A loop phenylalanine, followed by a proline and a tyrosine, marks this site on the AbiEi antitoxin C-terminal domain-containing protein from the Microgenomates group. The starting design is an 88-residue minibinder that meets the site with two helices. All structures and binding outcomes here are computed predictions, not measurements.

Target sequence: MESYSSTDIIKAFKEKNISLFSLLDFGRLFNIGNQNTLYKKIQRLEKKGIVKKLIKGKYLFILNRVNDFSIGNFLFRPSYISLESALSFYGIITGFPYKITSLTTKKSREFMIGQKEYTYSHIDQDLFWGYEKKEDFLLAEKEKALLDLLYFQTKGLRSLDWDELDLKEIDKKKLIYYGKKFNSSKMLKILQELNYDY

Starting binder: MSEKYRQGYEKAQRFARRFLADAEKYLDKFADQPEEERQAQVAEGRREFERIMRNKFRRKFADNPEARDYYRRRLEEEFGLDLSGDDQ

Here is the predicted structure of the unmutated complex.
Amino acid sequence: MESYSSTDIIKAFKEKNISLFSLLDFGRLFNIGNQNTLYKKIQRLEKKGIVKKLIKGKYLFILNRVNDFSIGNFLFRPSYISLESALSFYGIITGFPYKITSLTTKKSREFMIGQKEYTYSHIDQDLFWGYEKKEDFLLAEKEKALLDLLYFQTKGLRSLDWDELDLKEIDKKKLIYYGKKFNSSKMLKILQELNYDY
Amino acid sequence: MSEKYRQGYEKAQRFARRFLADAEKYLDKFADQPEEERQAQVAEGRREFERIMRNKFRRKFADNPEARDYYRRRLEEEFGLDLSGDDQ
């Protein structure tokens, strides 16, 4: 009967560059089928400070580097990073990075984990596009992230201070092209009034 | 000085106000957390904000280092920032 030591588990996670994993993934990786054995093994690793529980059934391996966007996209799917978090990543806005903002086709929800807030705002399936895979998370393209925020603003769900935006690297043609797909005359009027002179 | 540099400076002021407002929201929301961890998080956020601002100043004032130093110092004095270092 095979048994993996804590050292063996650390080695495997480092070799495979695993930072985020589910309880099921852990069981598959180390051939643990018994539920009770699986929970006890995870509890030992938590006590040793090797892993950290993020939410039920989802864990962080402490010794590998992980960014907040990877955590955000892992915690709840389908989702992609957008809105203020994506805009800040691109330098379009700035802010204190305690809030990780995502969109989902499922019901809106949020998680508070440590000193970070992970939010998931509902968006219709026909607007769930315009993101790219970065390493291990999905991130809205800069034009789509701005349009996502504008869309929420037109619905009264978010506020946006146009004076706080750095639009220098926004592709205006792409912004308008994507914007038409929202089928919102209010958004198109706002886009026509944008000032790119900076 | 040039109107374009003044407008760039005014945008930098708005960025700094947003950062500080968000930092205040963080401190309020996590007021029950250990002070040492909160201070560490604020310090990390400030370093990242300052790095972003240094890069924006470098690009915006690439053709006028004197104007860059002038407006940088004004921003530093107004908001208590350190924008004089280079990214490594």

Each mutant carries swaps in the binder and is compared with the parent, the best design so far.

The first mutant combines p.Arg18Gln and p.Gln33Asn. In helix 1, Arg18 contacts target Ile93 and Thr94 and forms a salt bridge with Glu164, while loop residue Gln33 grazes target Gln115. The mutant ranks far lower and has no reliable pose, plausibly because glutamine lacks arginine's charge and reach.

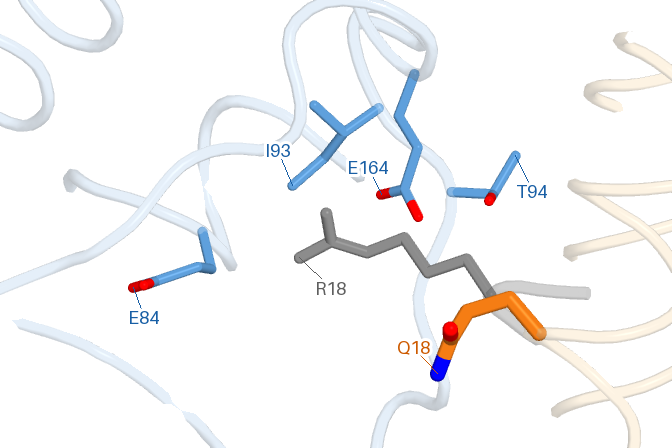
The p.Arg18Gln swap, with the old side chain gray, the new one orange, and target Ile93, Thr94 and Glu164 blue. Here and below, any dashes link polar atoms that lie close in one sampled model; only those that persist from model to model count as bonds in the text.

With p.Phe19Tyr, p.Glu37Met and p.Arg38Lys, both helices change. Phe19 rests on target Phe96, and Glu37 hydrogen-bonds to target Gln115, which binder Arg38 brushes. The result is far inferior by the score, its placement uncertain. An added hydroxyl beside Phe96 or the missing carboxylate could be responsible.

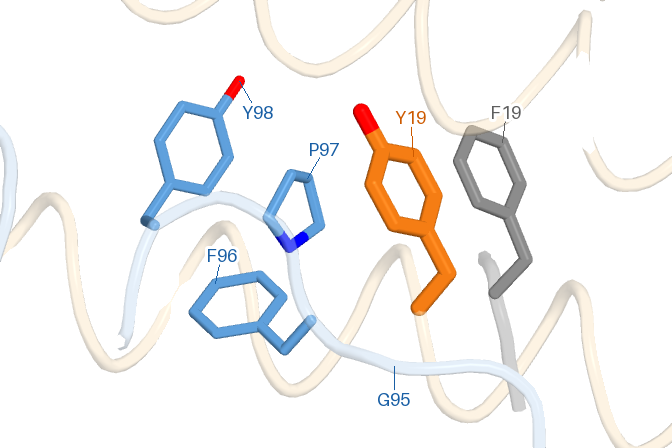
The p.Phe19Tyr swap beside target Gly95, Phe96, Pro97 and Tyr98.

In helix 2, p.Glu44Tyr replaces a residue without a steady contact, and p.Lys60Tyr one that scarcely reaches target Tyr198. This mutant ranks higher and becomes the parent. Tyr44 lies against target Pro97, while Tyr60 hydrogen-bonds to target Asp166 and leans on Lys168. The rings probably add useful contact at both ends of the site, though neither is tested alone.

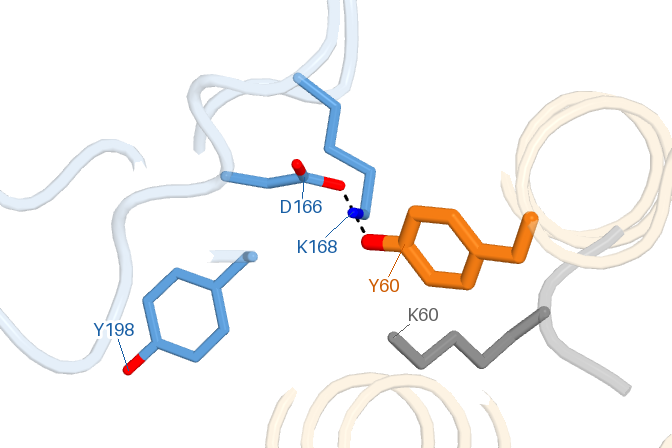
The p.Lys60Tyr swap with target Asp166, Lys168 and Tyr198.

Next come p.Phe15His and p.Asp22Val in helix 1. Phe15 covers target Ile93 and Thr94, and Asp22 now only skims target Thr94 through Phe96. The pair ranks far lower, with no dependable pose. The smaller, polar histidine may cover this patch poorly.

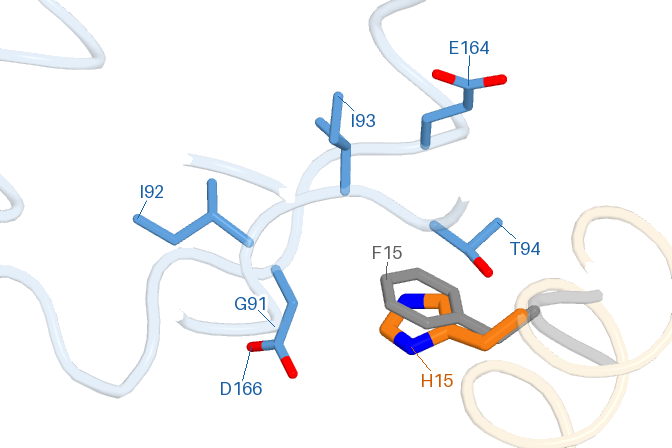
The p.Phe15His swap, overlaid on the parent's pose, near target Ile93 and Thr94.

Three swaps surround target Phe96: p.Phe19Ser removes a ring resting on it, while p.Asp22Ser and p.Gly45Val replace residues that graze it. The mutant is superior by the score, and all three carry forward. The pose shifts, with Val45 against target Phe96 and Ser19 against target Thr94, and binder Tyr26 trades target Gln115 for Lys116. Moving bulk from helix 1 to helix 2 may seat the target loop better.

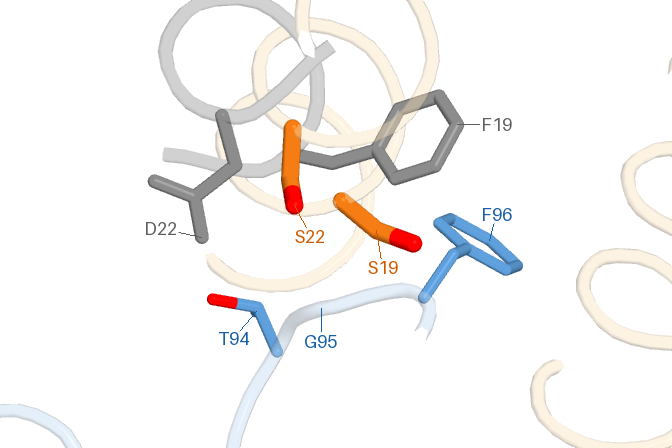
The p.Phe19Ser and p.Asp22Ser swaps with target Thr94, Gly95 and Phe96.

Another mutant joins p.Ser19Phe, p.Ser22Met and p.Tyr26His. The serines lie along target Thr94 through Phe96, and Tyr26 spans target Phe96, Pro97 and Tyr98 while hydrogen-bonding to Lys116. It ranks far lower. In a different pose, Phe19 and Met22 both meet target Phe96, and His26 bonds to target Glu117. The added bulk may displace the parent's arrangement.

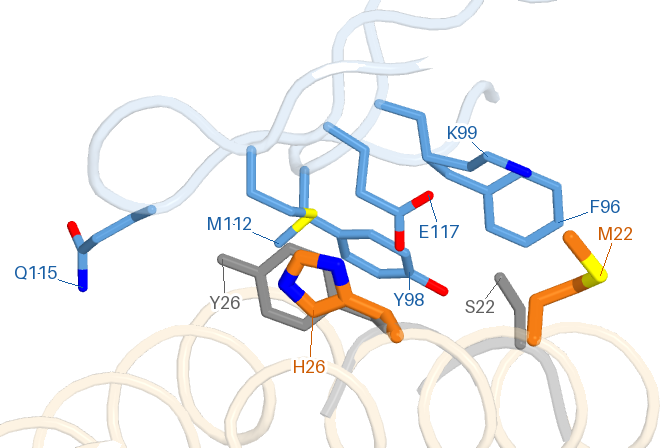
The p.Tyr26His and p.Ser22Met swaps, with the parent overlaid on the new pose, near target Phe96, Tyr98, Lys99 and Glu117.

The swap p.Tyr26Met alters that same tyrosine, and p.Arg51Leu replaces a helix 2 arginine that lies on target Phe89 and bonds to its backbone. By the score this mutant is far inferior, and it cannot be placed reliably. Neither new side chain can donate the old hydrogen bond, a possible cause.

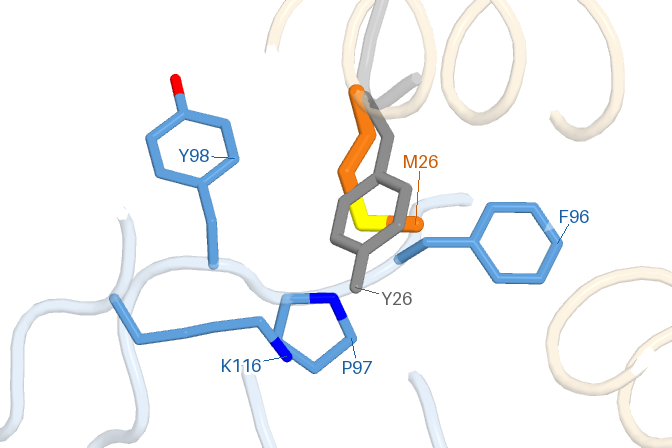
The p.Tyr26Met swap, overlaid on the parent's pose, with target Phe96, Pro97, Tyr98 and Lys116.

Two helix 1 rings give way in p.Phe15Arg and p.Phe30Ala. Phe15 covers target Gly91, Ile93 and Thr94, and Phe30 touches target Gln115 and Lys116. The design ranks far lower, without a trustworthy pose, probably through lost nonpolar packing.

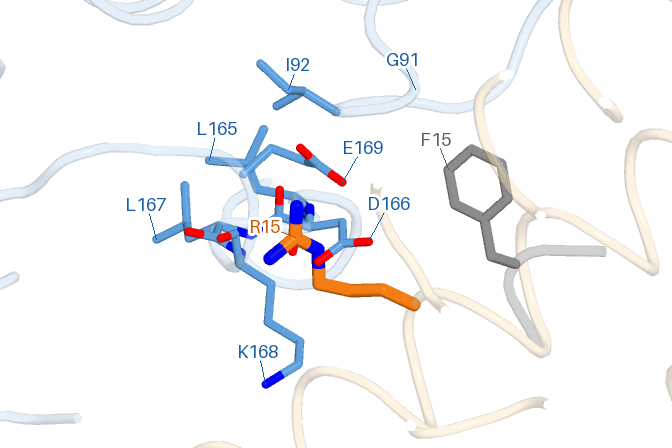
The p.Phe15Arg swap, overlaid on the parent's pose, near target Gly91, Ile92 and Asp166.

Helix 2 then receives p.Tyr44Leu, p.Arg59Asn and p.Tyr60Trp. Tyr44 now brushes target Phe96, Arg59 pairs with target Glu169, and Tyr60 bonds to target Asp166. The combination is far inferior by the score and yields no firm pose. Tryptophan may be unable to reproduce the tyrosine's hydrogen bond.

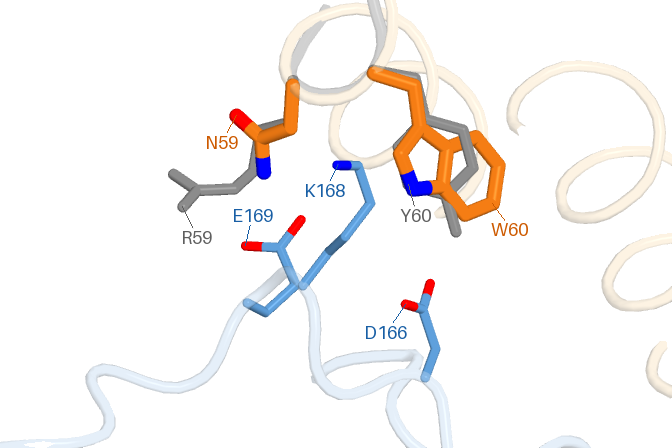
The p.Arg59Asn and p.Tyr60Trp swaps, overlaid on the parent's pose, with target Asp166, Lys168 and Glu169.

The swaps p.Phe15Leu and p.Arg59Gln change the ring over target Ile93 and the salt bridge to target Glu169. Their mutant ranks far lower, with uncertain contacts. Leucine is nonpolar but lacks a flat face, which may matter against target Gly91.

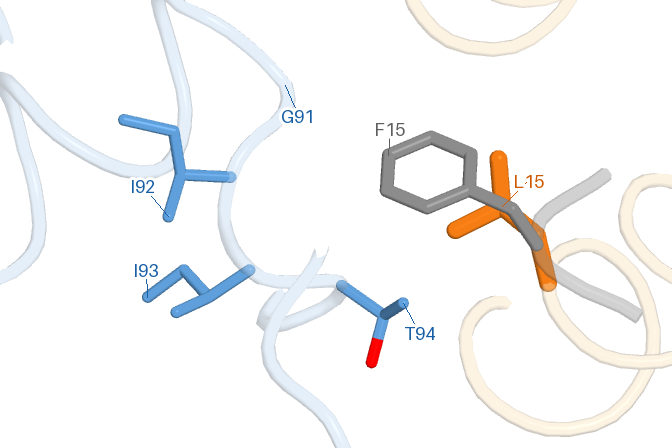
The p.Phe15Leu swap with target Gly91, Ile92, Ile93 and Thr94.

In the mutant with p.Tyr44Glu, p.Asn55Tyr and p.Tyr60His, the old residues respectively graze target Phe96, lack a steady partner, and engage target Asp166 and Lys168. It is far inferior by the score, and no convincing pose emerges. Histidine may be too short to reach Asp166.

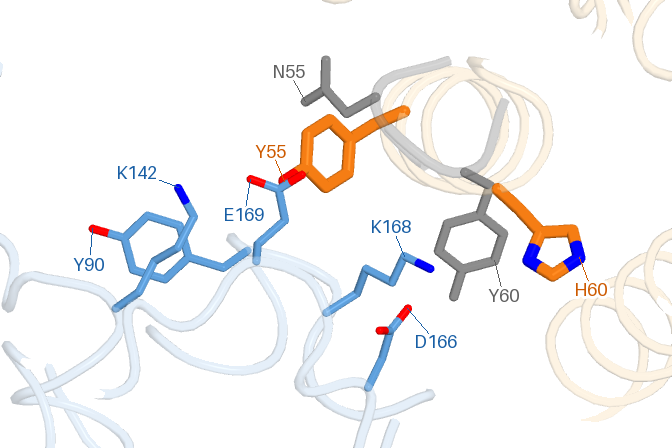
The p.Tyr60His and p.Asn55Tyr swaps near target Tyr90, Asp166, Lys168 and Glu169.

Binder Lys29 lies along target Tyr98, and binder Gln41 just reaches target Lys116. Replacing them through p.Lys29Phe and p.Gln41Ile gives a mutant that ranks far lower and has no reliable placement. These modest contacts do not explain so large a drop.

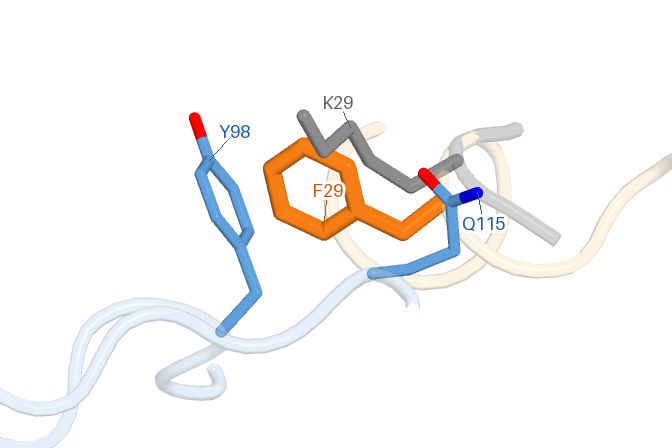
The p.Lys29Phe swap, overlaid on the parent's pose, with target Tyr98 and Gln115.

The pair p.Tyr26Ser and p.Phe30Met removes two rings that contact target Lys116. The mutant ranks far lower. Ser26 only skims target Phe96 and Tyr98, while Met30 settles on Tyr98. Serine appears too small to fill the tyrosine's place.

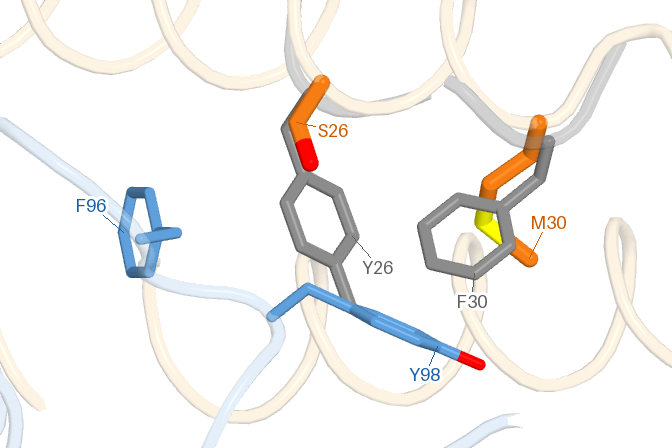
The p.Tyr26Ser and p.Phe30Met swaps, with the parent overlaid on the new pose, beside target Phe96 and Tyr98.

Nonpolar residues are exchanged in p.Phe15Leu, p.Val45Leu and p.Phe49Val. Phe15 covers the target's Ile93 patch, and Val45 presses on target Phe96, which binder Phe49 brushes. By the score the result is far inferior, with no dependable pose, suggesting that shape matters as well as hydrophobicity.

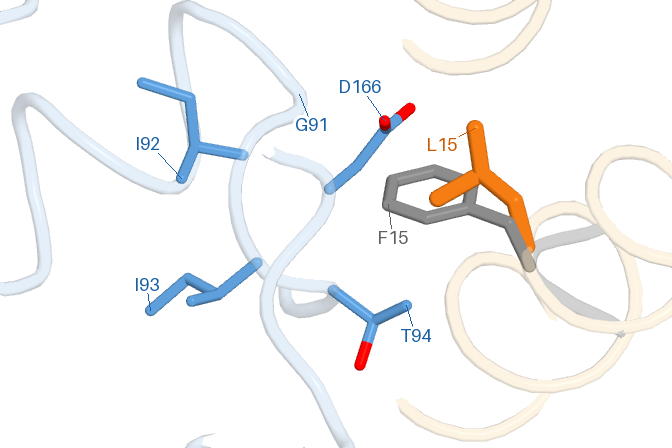
The p.Phe15Leu swap, overlaid on the parent's pose, near target Gly91, Ile93 and Thr94.

The binder's rings beside target Lys116 change again with p.Tyr26Arg and p.Phe30Leu. This mutant ranks lower. Arg26 lies on target Tyr98 and bonds to the Pro97 backbone, but sits near the like charge of Lys116, and Leu30 has no steady contact. Repulsion and lost packing may both contribute.

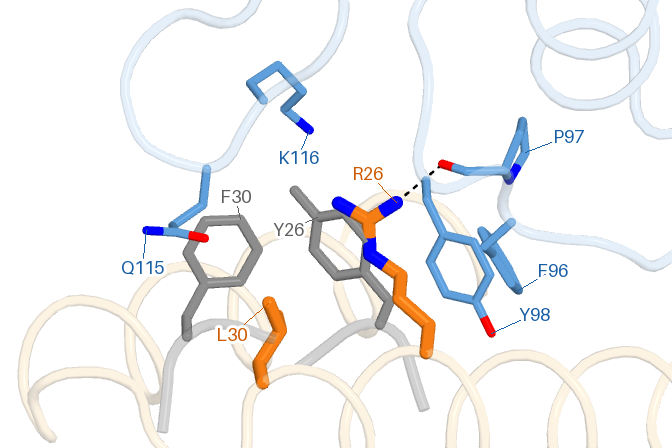
The p.Tyr26Arg and p.Phe30Leu swaps with target Pro97, Tyr98, Gln115 and Lys116.

The swap p.Ala12Leu, at a helix 1 position without steady target contact, accompanies p.Arg59His, at the salt bridge to target Glu169. The mutant is superior by the score and becomes the parent. Leu12 still has no steady partner, but His59 rests on target Glu169, which gains a hydrogen bond from binder Asn55. The benefit could come from this rearrangement or from leucine stabilizing the binder itself.

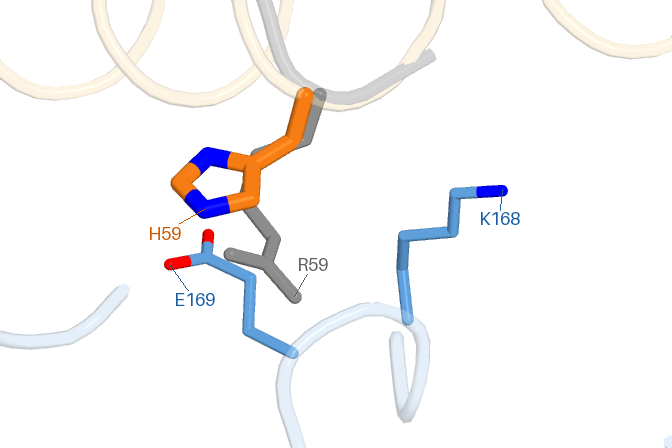
The p.Arg59His swap with target Lys168 and Glu169.

On this parent, p.Ser19Trp, p.Tyr26Glu and p.Val45Ile replace a serine on target Thr94 and two residues on target Phe96. The mutant ranks lower. Trp19 covers target Thr94 through Phe96, Ile45 stays on Phe96, and Glu26 forms a salt bridge with target Lys116 but no longer packs against Pro97. The charge pair may not repay the lost ring, or tryptophan may crowd the loop.

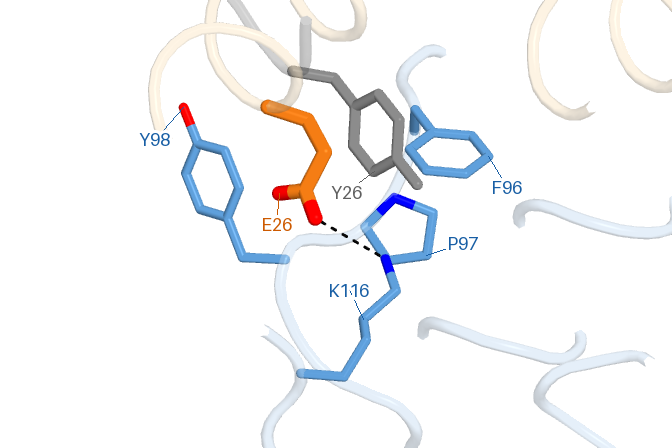
The p.Tyr26Glu swap with target Phe96, Pro97, Tyr98 and Lys116.

The swaps p.Phe15Leu, p.Arg51Phe and p.Asn55His alter the contacts with the target's Ile93 patch, Phe89 and Glu169, respectively. The outcome is far inferior by the score, with the pose unresolved. Loss of the Phe15 ring or of Arg51's hydrogen bond could account for it.

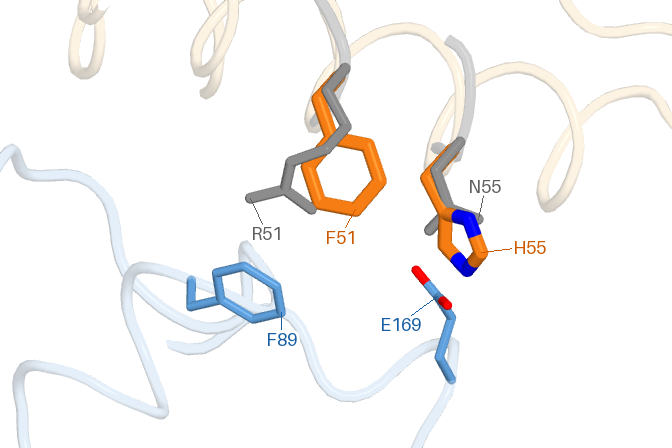
The p.Arg51Phe and p.Asn55His swaps, overlaid on the parent's pose, with target Phe89 and Glu169.

The best design carries p.Ala12Leu, p.Phe19Ser, p.Asp22Ser, p.Glu44Tyr, p.Gly45Val, p.Arg59His and p.Lys60Tyr. It ranks far higher than the start, and its interface is predicted with confidence.

Final binder: MSEKYRQGYEKLQRFARRSLASAEKYLDKFADQPEEERQAQVAYVRREFERIMRNKFRHYFADNPEARDYYRRRLEEEFGLDLSGDDQ

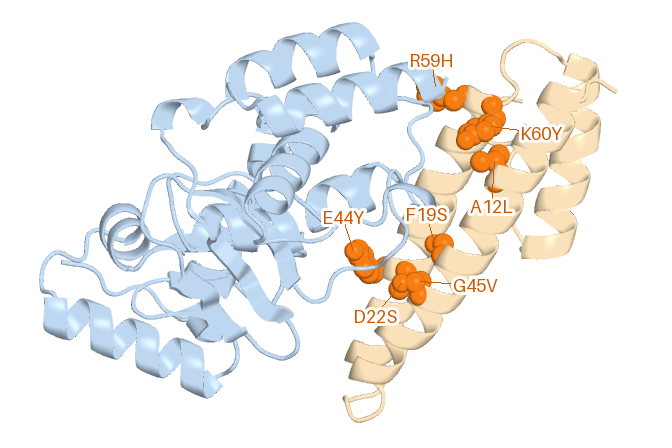
The final complex, with the target pale blue, the binder pale orange, and side chains that differ from the start as orange spheres.

The predictions favor a binder that surrounds target Phe96 with Ala23, Tyr26, Val45 and Glu48 while keeping positions 19 and 22 small. Tyr26 offers both a ring for the target's Phe96 to Tyr98 stretch and a hydroxyl for its Lys116. Phenylalanine is favored at binder position 15, over target Gly91, Ile93 and Thr94, and at position 30, beside target Gln115.

Around this core, the modelled interface uses long polar side chains: Arg18 for target Glu164, Arg51 for the target Phe89 backbone, and Lys56 and Tyr60 for target Asp166. Binder Asn55 and His59 serve target Glu169 without a salt bridge. The predictions disfavor replacing Phe15, Tyr26 or Tyr60, adding bulk at position 19, or putting a positive charge at position 26. Because every mutant carries several swaps, each of these single-position preferences remains an inference.